Designing a minibinder against a PDZ domain-containing protein

The target is a PDZ domain-containing protein from Acidobacteriota, and the sequence used here may be a single domain of it.

Target sequence: MPSYADSSDGLKLDGVREGSPAEKAGLKAGDKVVKLAGRDVRNVYDYTQALSEMKAGQEYEVEVLRDGQRLTFKITPAVRK

The site includes a target strand (L11 to L13), a loop carrying target R17, a helix (target V44 to S52) and the target's tail (P77 to K81). The binder is a helical protein of 78 residues.

Starting design: SDDEAIVAVLFALFGFGKQQRKIAKEFIKMAKRKKSKKAERLIKKLKKLAKEIEKEDDEEVANEFLSVFGELVELVQQ

Here is the predicted structure of the unmutated complex.
């Protein structure tokens, strides 16, 4: 029997770059991104659309599943300086 | 490849993992398959902006890059 729960595949992070906006936000390997910048992330198209709507220097919420918990972090995309 | 510069900027701006780099690469390939002069111009502009960002960390240039990337995403999803 398929589950009736909303089955968001999300986007599982295999890591984050040291010193990056993702690391500074508190994201880490194993996190499954399920929402980014107000957009649900179920697949690669949702992910790509969310990135295209973001701006460097602005703060956005990112929700992940981590160890069975839904957690919210804030990420600010940035150029390296 | 020229497309690697575009992917590298997306990776640098956010810092998501290697899987996300692969997704970006596949997106660029998909955009090229559109055989659209608009897609070609947008990709060329993205490459130019990406190389500018590699030379100088400039938030205004990065935001132009993301704006042009958004135009490409909209075109691909039509």
């Amino acid at each position: 029997m398929p589950s009736y729960a909303d089955s968001s595949d999300g986007l599982k992070l295999d890591g984050v770059r040291e010193g990056s906006p993702a690391e500074k936000a508190g994201l880490k390997a194993g996190d499954k991104v399920v929402k980014l910048a107000g957009r649900d992330v179920r697949n690669v198209y949702d992910y790509t659309q969310a990135l295209s709507e973001m701006k460097a220097g602005q703060e956005y919420e990112v929700e992940v599943l981590r160890d069975g918990q839904r957690l919210t972090f804030k990420i600010t995309p940035a150029v390296r300086k | 490849s020229d497309d690697e510069a575009i992917v590298a900027v997306l990776f640098a701006l956010f810092g998501f993992g290697k899987q996300q780099r692969k997704i970006a690469k596949e997106f660029i390939k998909m955009a090229k398959r559109k055989k659209s002069k608009k897609a070609e111009r947008l990709i060329k502009k993205l490459k130019k902006l990406a190389k500018e960002i590699e030379k100088e960390d400039d938030e205004e240039v990065a935001n132009e890059f993301l704006s042009v990337f958004g135009e490409l995403v909209e075109l691909v999803q039509q």

All structures and binding changes here are computed, not measured in the lab. Residues belong to the binder unless marked as the target's.

Variant 1. K18R and Q19L change two helix 2 residues whose backbones hydrogen-bond to target D14. If tested, this variant should come out level with the starting design, which remains the current lead. Both bonds persist, as backbone bonds can when side chains change. L19 adds contact with target Y4 and L11, to no evident benefit.

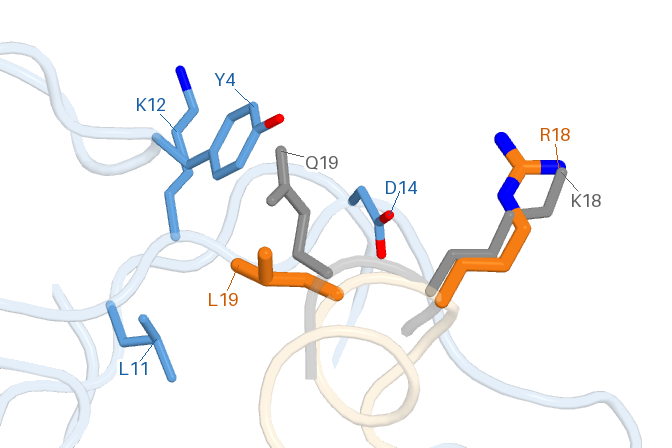
K18R and Q19L near target Y4, L11 and D14, with old side chains gray, new ones orange and target residues blue. Throughout, dashed lines are the polar contacts of just the one model drawn; some don't hold up in repeat predictions, and the text doesn't count them.

Variant 2. V73T puts a hydroxyl on a helix 4 residue that rests against target T48, Q49 and S52. Predicted binding holds. T73 keeps only target T48, which suggests that the other two contacts contribute little.

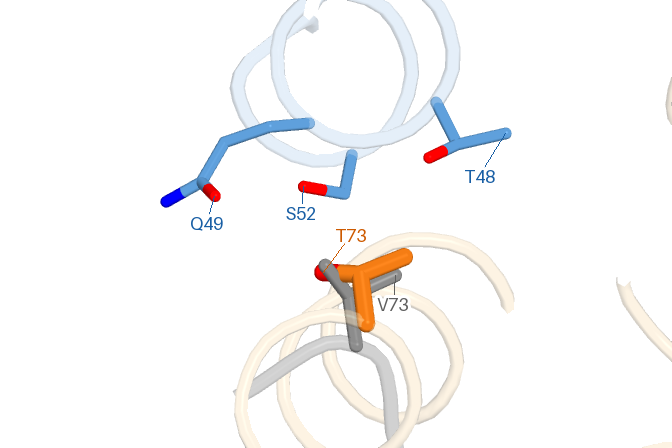
V73T beside target T48, Q49 and S52.

Variant 3. F69E and Q77E add acids to helix 4, where F69 lies against target T48 and S52 and Q77 grazes target Y45 and Q49. Carrying both, the design is expected to bind more weakly than the current lead. E69 retains only target T48, and E77 stays peripheral. Trading an aromatic ring for a charge on this uncharged surface may be the cost.

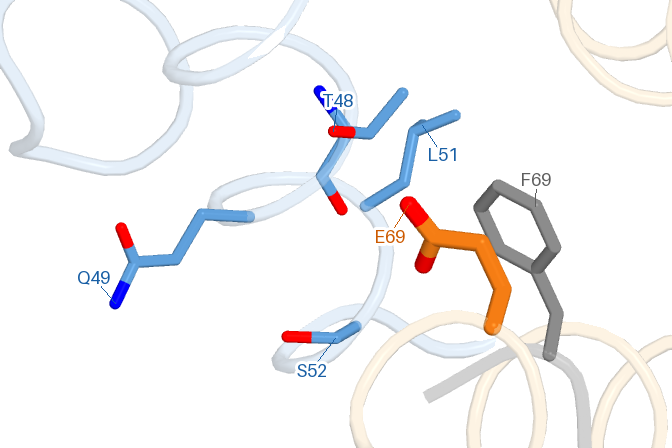
F69E with target T48, Q49, L51 and S52.

Variant 4. A12E and F14R alter helix 1. The A12 backbone bonds to target R17, while F14 bonds backbone to backbone with target A22 and nestles among target L51, M54 and P77. The pair is predicted to fall far behind the current lead. No reliable bound arrangement emerges. Burying arginine in a hydrophobic pocket is a plausible cause, though A12E may contribute.

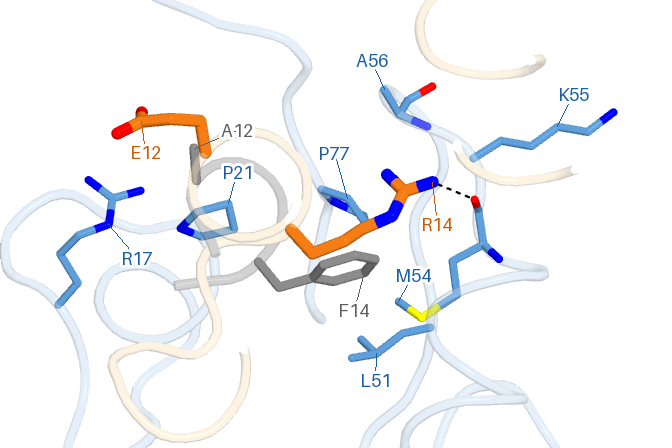
A12E and F14R with target R17, L51, M54 and P77.

Variant 5. L13Q and F14Y change that same pocket residue and its neighbour L13, which leans on target A78 and V79. Computed binding worsens sharply. Q13 keeps its backbone bond to target A78 but loses the packing, and Y14 stays in the pocket, reaching target I75. Either the lost nonpolar contact or a buried hydroxyl could be responsible.

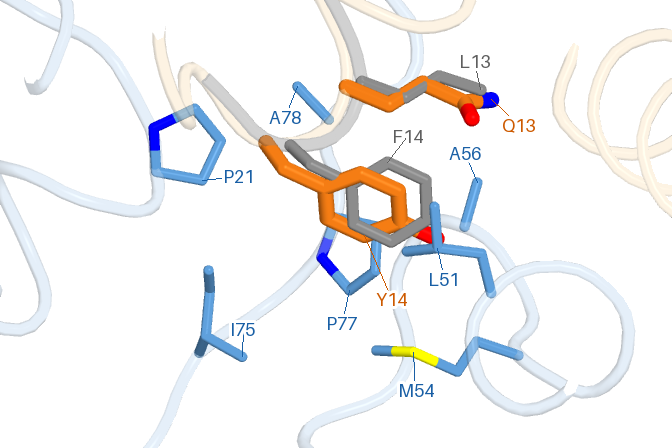
L13Q and F14Y with target M54, I75, P77 and A78.

Variant 6. F14M alone replaces the ring lying among target L51, M54 and P77. With it, the design is predicted to bind more strongly and becomes the current lead. M14 keeps those partners and also reaches target L36 and I75. A flexible, nonpolar chain probably fits this pocket better than a rigid ring.

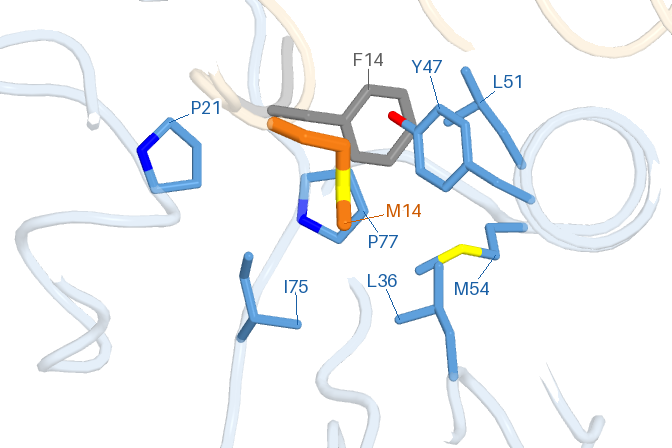
F14M among target L36, L51, M54, I75 and P77.

Variant 7. D57Y changes a loop residue touching target R80, and L66D a helix 4 residue set against target L51 and K55. This variant is expected to trail the current lead by a wide margin. The modelled complex is too uncertain to read. An acid beside target L51 may be unfavorable, but the two mutations cannot be separated.

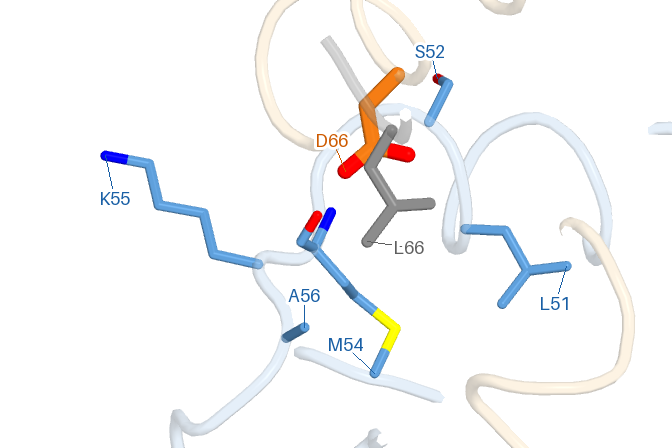
L66D near target L51, M54 and K55.

Variant 8. G15D and D58E affect two loops. G15 shares a backbone hydrogen bond with target R17, and D58 only brushes target V79. Modelled binding drops steeply. D15 touches target S20 and forms a salt bridge with target R17, but the backbone bond is gone, and E58 has no stable partner. The turn at position 15 may have too little room for aspartate, despite the matching charge.

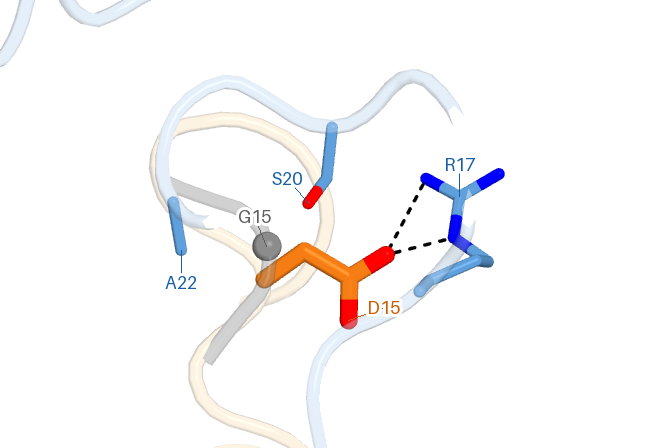
G15D with target R17, S20 and A22.

Variant 9. F11Y and G15S change two partners of target R17, one meeting it with a ring and the other through the backbone. The design probably binds no differently from the current lead, by prediction. Y11 keeps its contact, while S15 loses the backbone bond and only skims the target. That bond thus seems dispensable here.

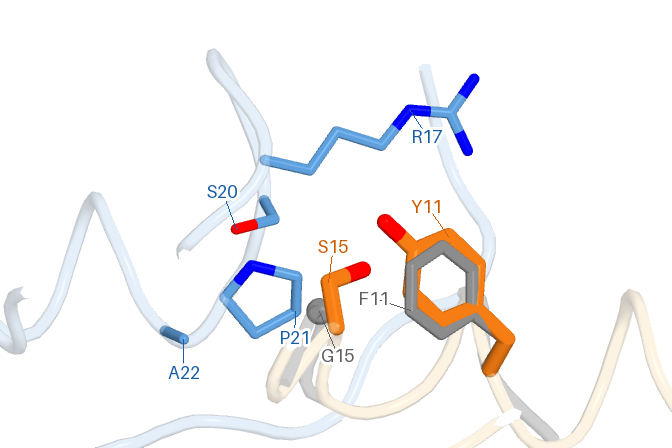
F11Y and G15S near target R17, S20 and P21.

Variant 10. F11A removes the ring lying on target R17, and L13F enlarges the residue against target A78 and V79. The pair is expected to finish even with the current lead. A11 scarcely reaches the target, while F13 covers target P77 and V79 and keeps its backbone bond. Either the ring at 11 matters little or the two effects cancel.

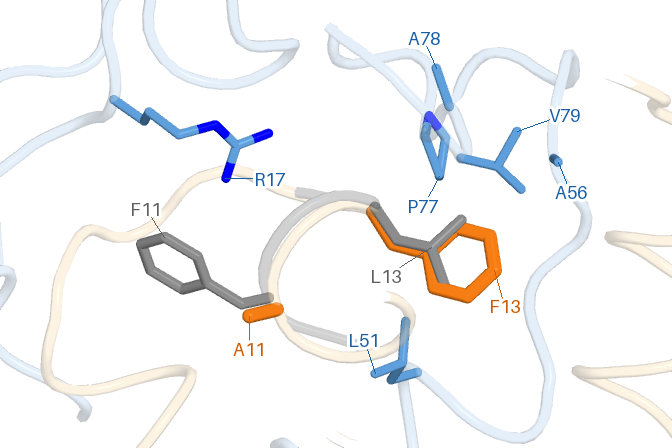
F11A and L13F with target R17, P77, A78 and V79.

Variant 11. L13N and A62K place polar side chains in helices 1 and 4, at positions that both touch target V79. Predicted binding is much worse. No dependable complex is available to explain this, although a nonpolar patch would plausibly suit neither an amide nor a lysine.

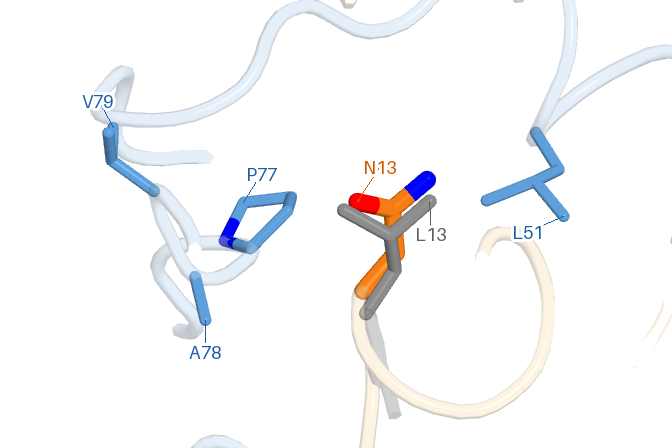
L13N near target P77, A78 and V79.

Variant 12. L10Y enlarges a helix 1 residue that just reaches target L51, and D57G removes the side chain resting on target R80. Carrying both, the design is a stronger predicted binder and becomes the current lead, with M14 retained. Y10 hydrogen-bonds to target T48 and lies against target L51, while G57 hardly meets the tail. Tyrosine may suit this helix by offering both a nonpolar ring and a polar tip, but this pair alone cannot assign the credit.

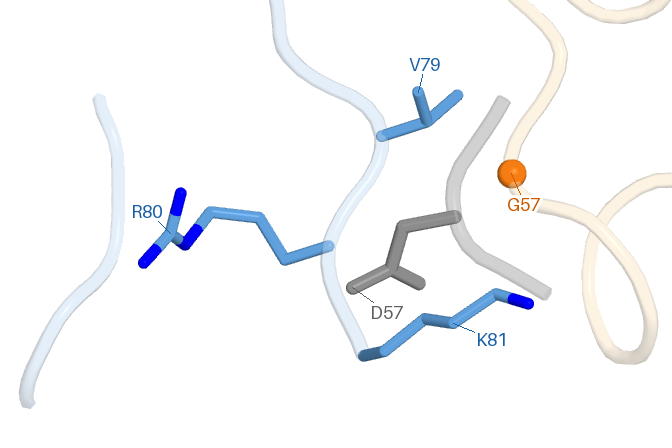
D57G beside target V79, R80 and K81.

Variant 13. F11E replaces the ring on target R17, and Q20D shortens a helix 2 residue touching target Y47. The variant is predicted to come out ahead, and both mutations join the current lead. E11 forms a salt bridge with target R17, and D20 a hydrogen bond with target Y47. These matched polar pairs may outweigh the backbone bonds lost at G17 and Q19, though their separate shares are unknown.

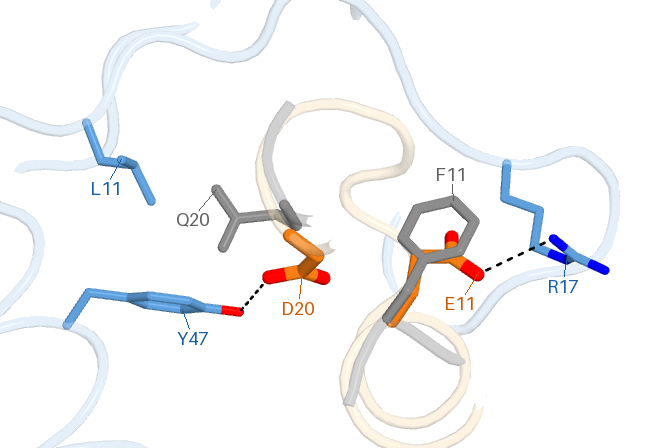
F11E and Q20D with target L11, R17 and Y47.

Variant 14. G15Q gives a long side chain to the glycine whose backbone bonds to target R17. Computed binding worsens greatly. Q15 meets target P21, the backbone bond disappears, and Y10 loses its hold on the target helix. Since serine is tolerated without that bond, the likelier problem is bulk that shifts the binder.

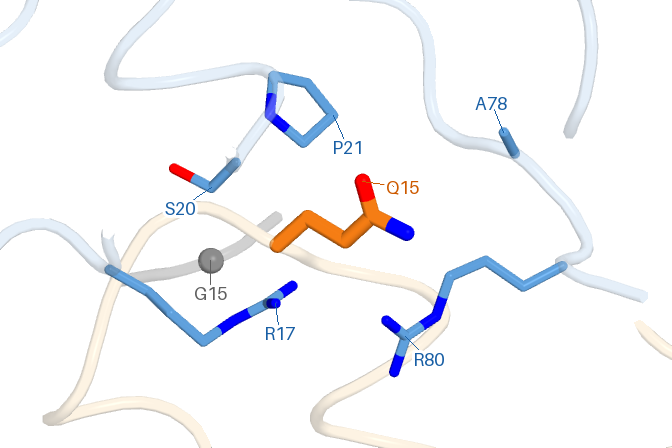
G15Q near target R17, S20 and P21.

Variant 15. Y10L restores the original leucine in place of the tyrosine that bonds to target T48 and contacts target Y47 and L51. The design is expected to bind less well than the current lead. L10 makes only glancing contact with target L51. This reversal isolates position 10 and supports a contribution from the tyrosine itself, probably through its ring and hydroxyl.

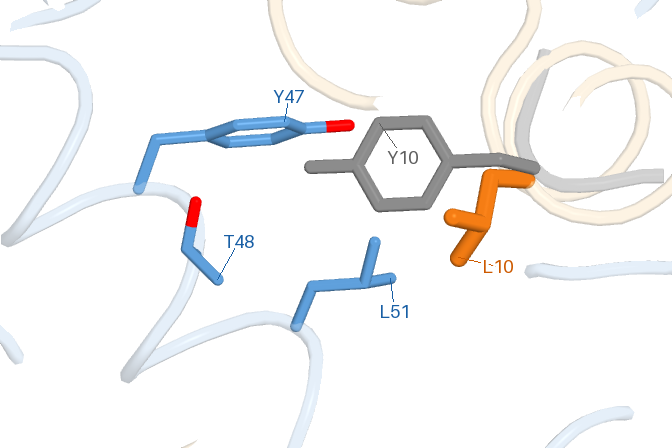
Y10L with target Y47, T48 and L51.

Variant 16. F27I changes a helix 2 residue lying on target Y45, and G70Y a helix 4 residue that grazes target S52. The prediction puts this variant behind the current lead. Y70 spreads over target T48, Q49 and S52, but I27 almost loses target Y45. The new contacts may fail to repay the lost aromatic pairing, or Y70 may itself crowd the helix.

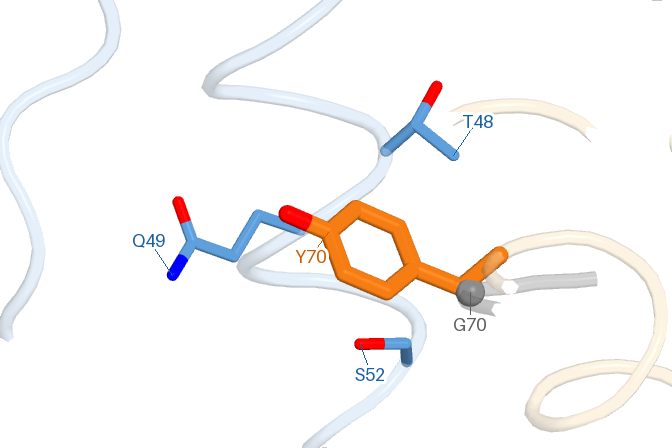
G70Y beside target T48, Q49 and S52.

Variant 17. L13N and F27M alter the residues that bond to the backbone of target A78 and rest on target Y45, respectively. Predicted binding worsens. Both interactions survive, so the contacts do not explain the loss.

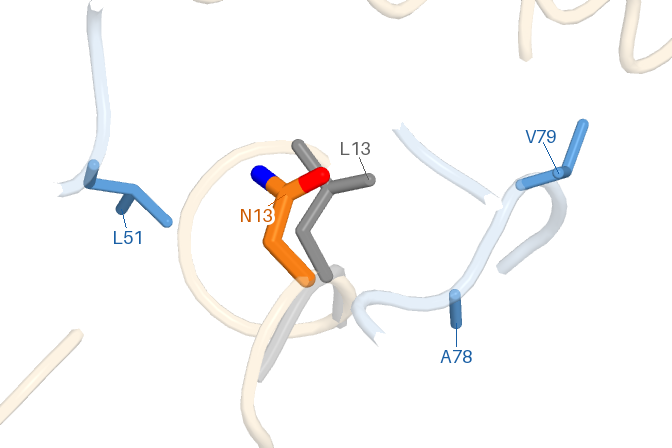
L13N with target L51, A78 and V79.

The best design overall is variant 13, which carries L10Y, F11E, F14M, Q20D and D57G. It is predicted to bind far better than the starting design, and its interface is modelled with confidence.

Final design: SDDEAIVAVYEALMGFGKQDRKIAKEFIKMAKRKKSKKAERLIKKLKKLAKEIEKEGDEEVANEFLSVFGELVELVQQ

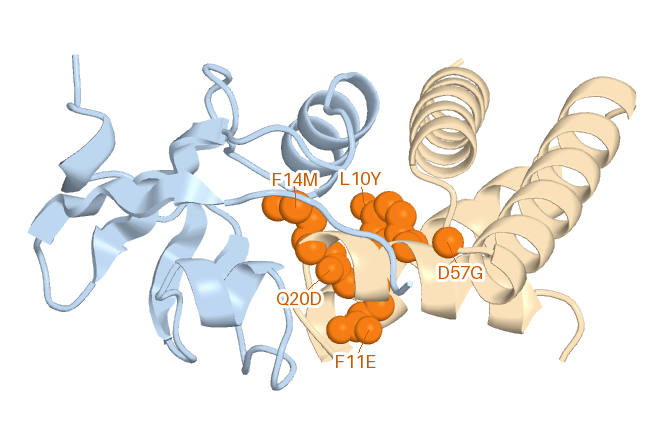
The whole final complex, with the target pale blue, the binder pale orange and side chains that differ from the start as orange spheres.

The predictions favor a hydrophobic center with matched polar contacts around it. Position 14 does best with methionine, which reaches target L36, L51, M54, I75 and P77. Beside it F16, never varied, lies among target L11, L13, A22, L27, V33 and Y47. Position 10 prefers tyrosine to leucine against the target helix. Acids at 11 and 20, facing target R17 and Y47, are favored as a pair, and position 15 should stay as small as glycine or serine.

Evidence from paired mutations is less certain, but it favors keeping an aromatic ring at 27 and nonpolar side chains at 13, 62, 66 and 69. The changes to avoid, by prediction, are bulk at 15 and, probably, polar or charged groups at 14 or on those nonpolar positions.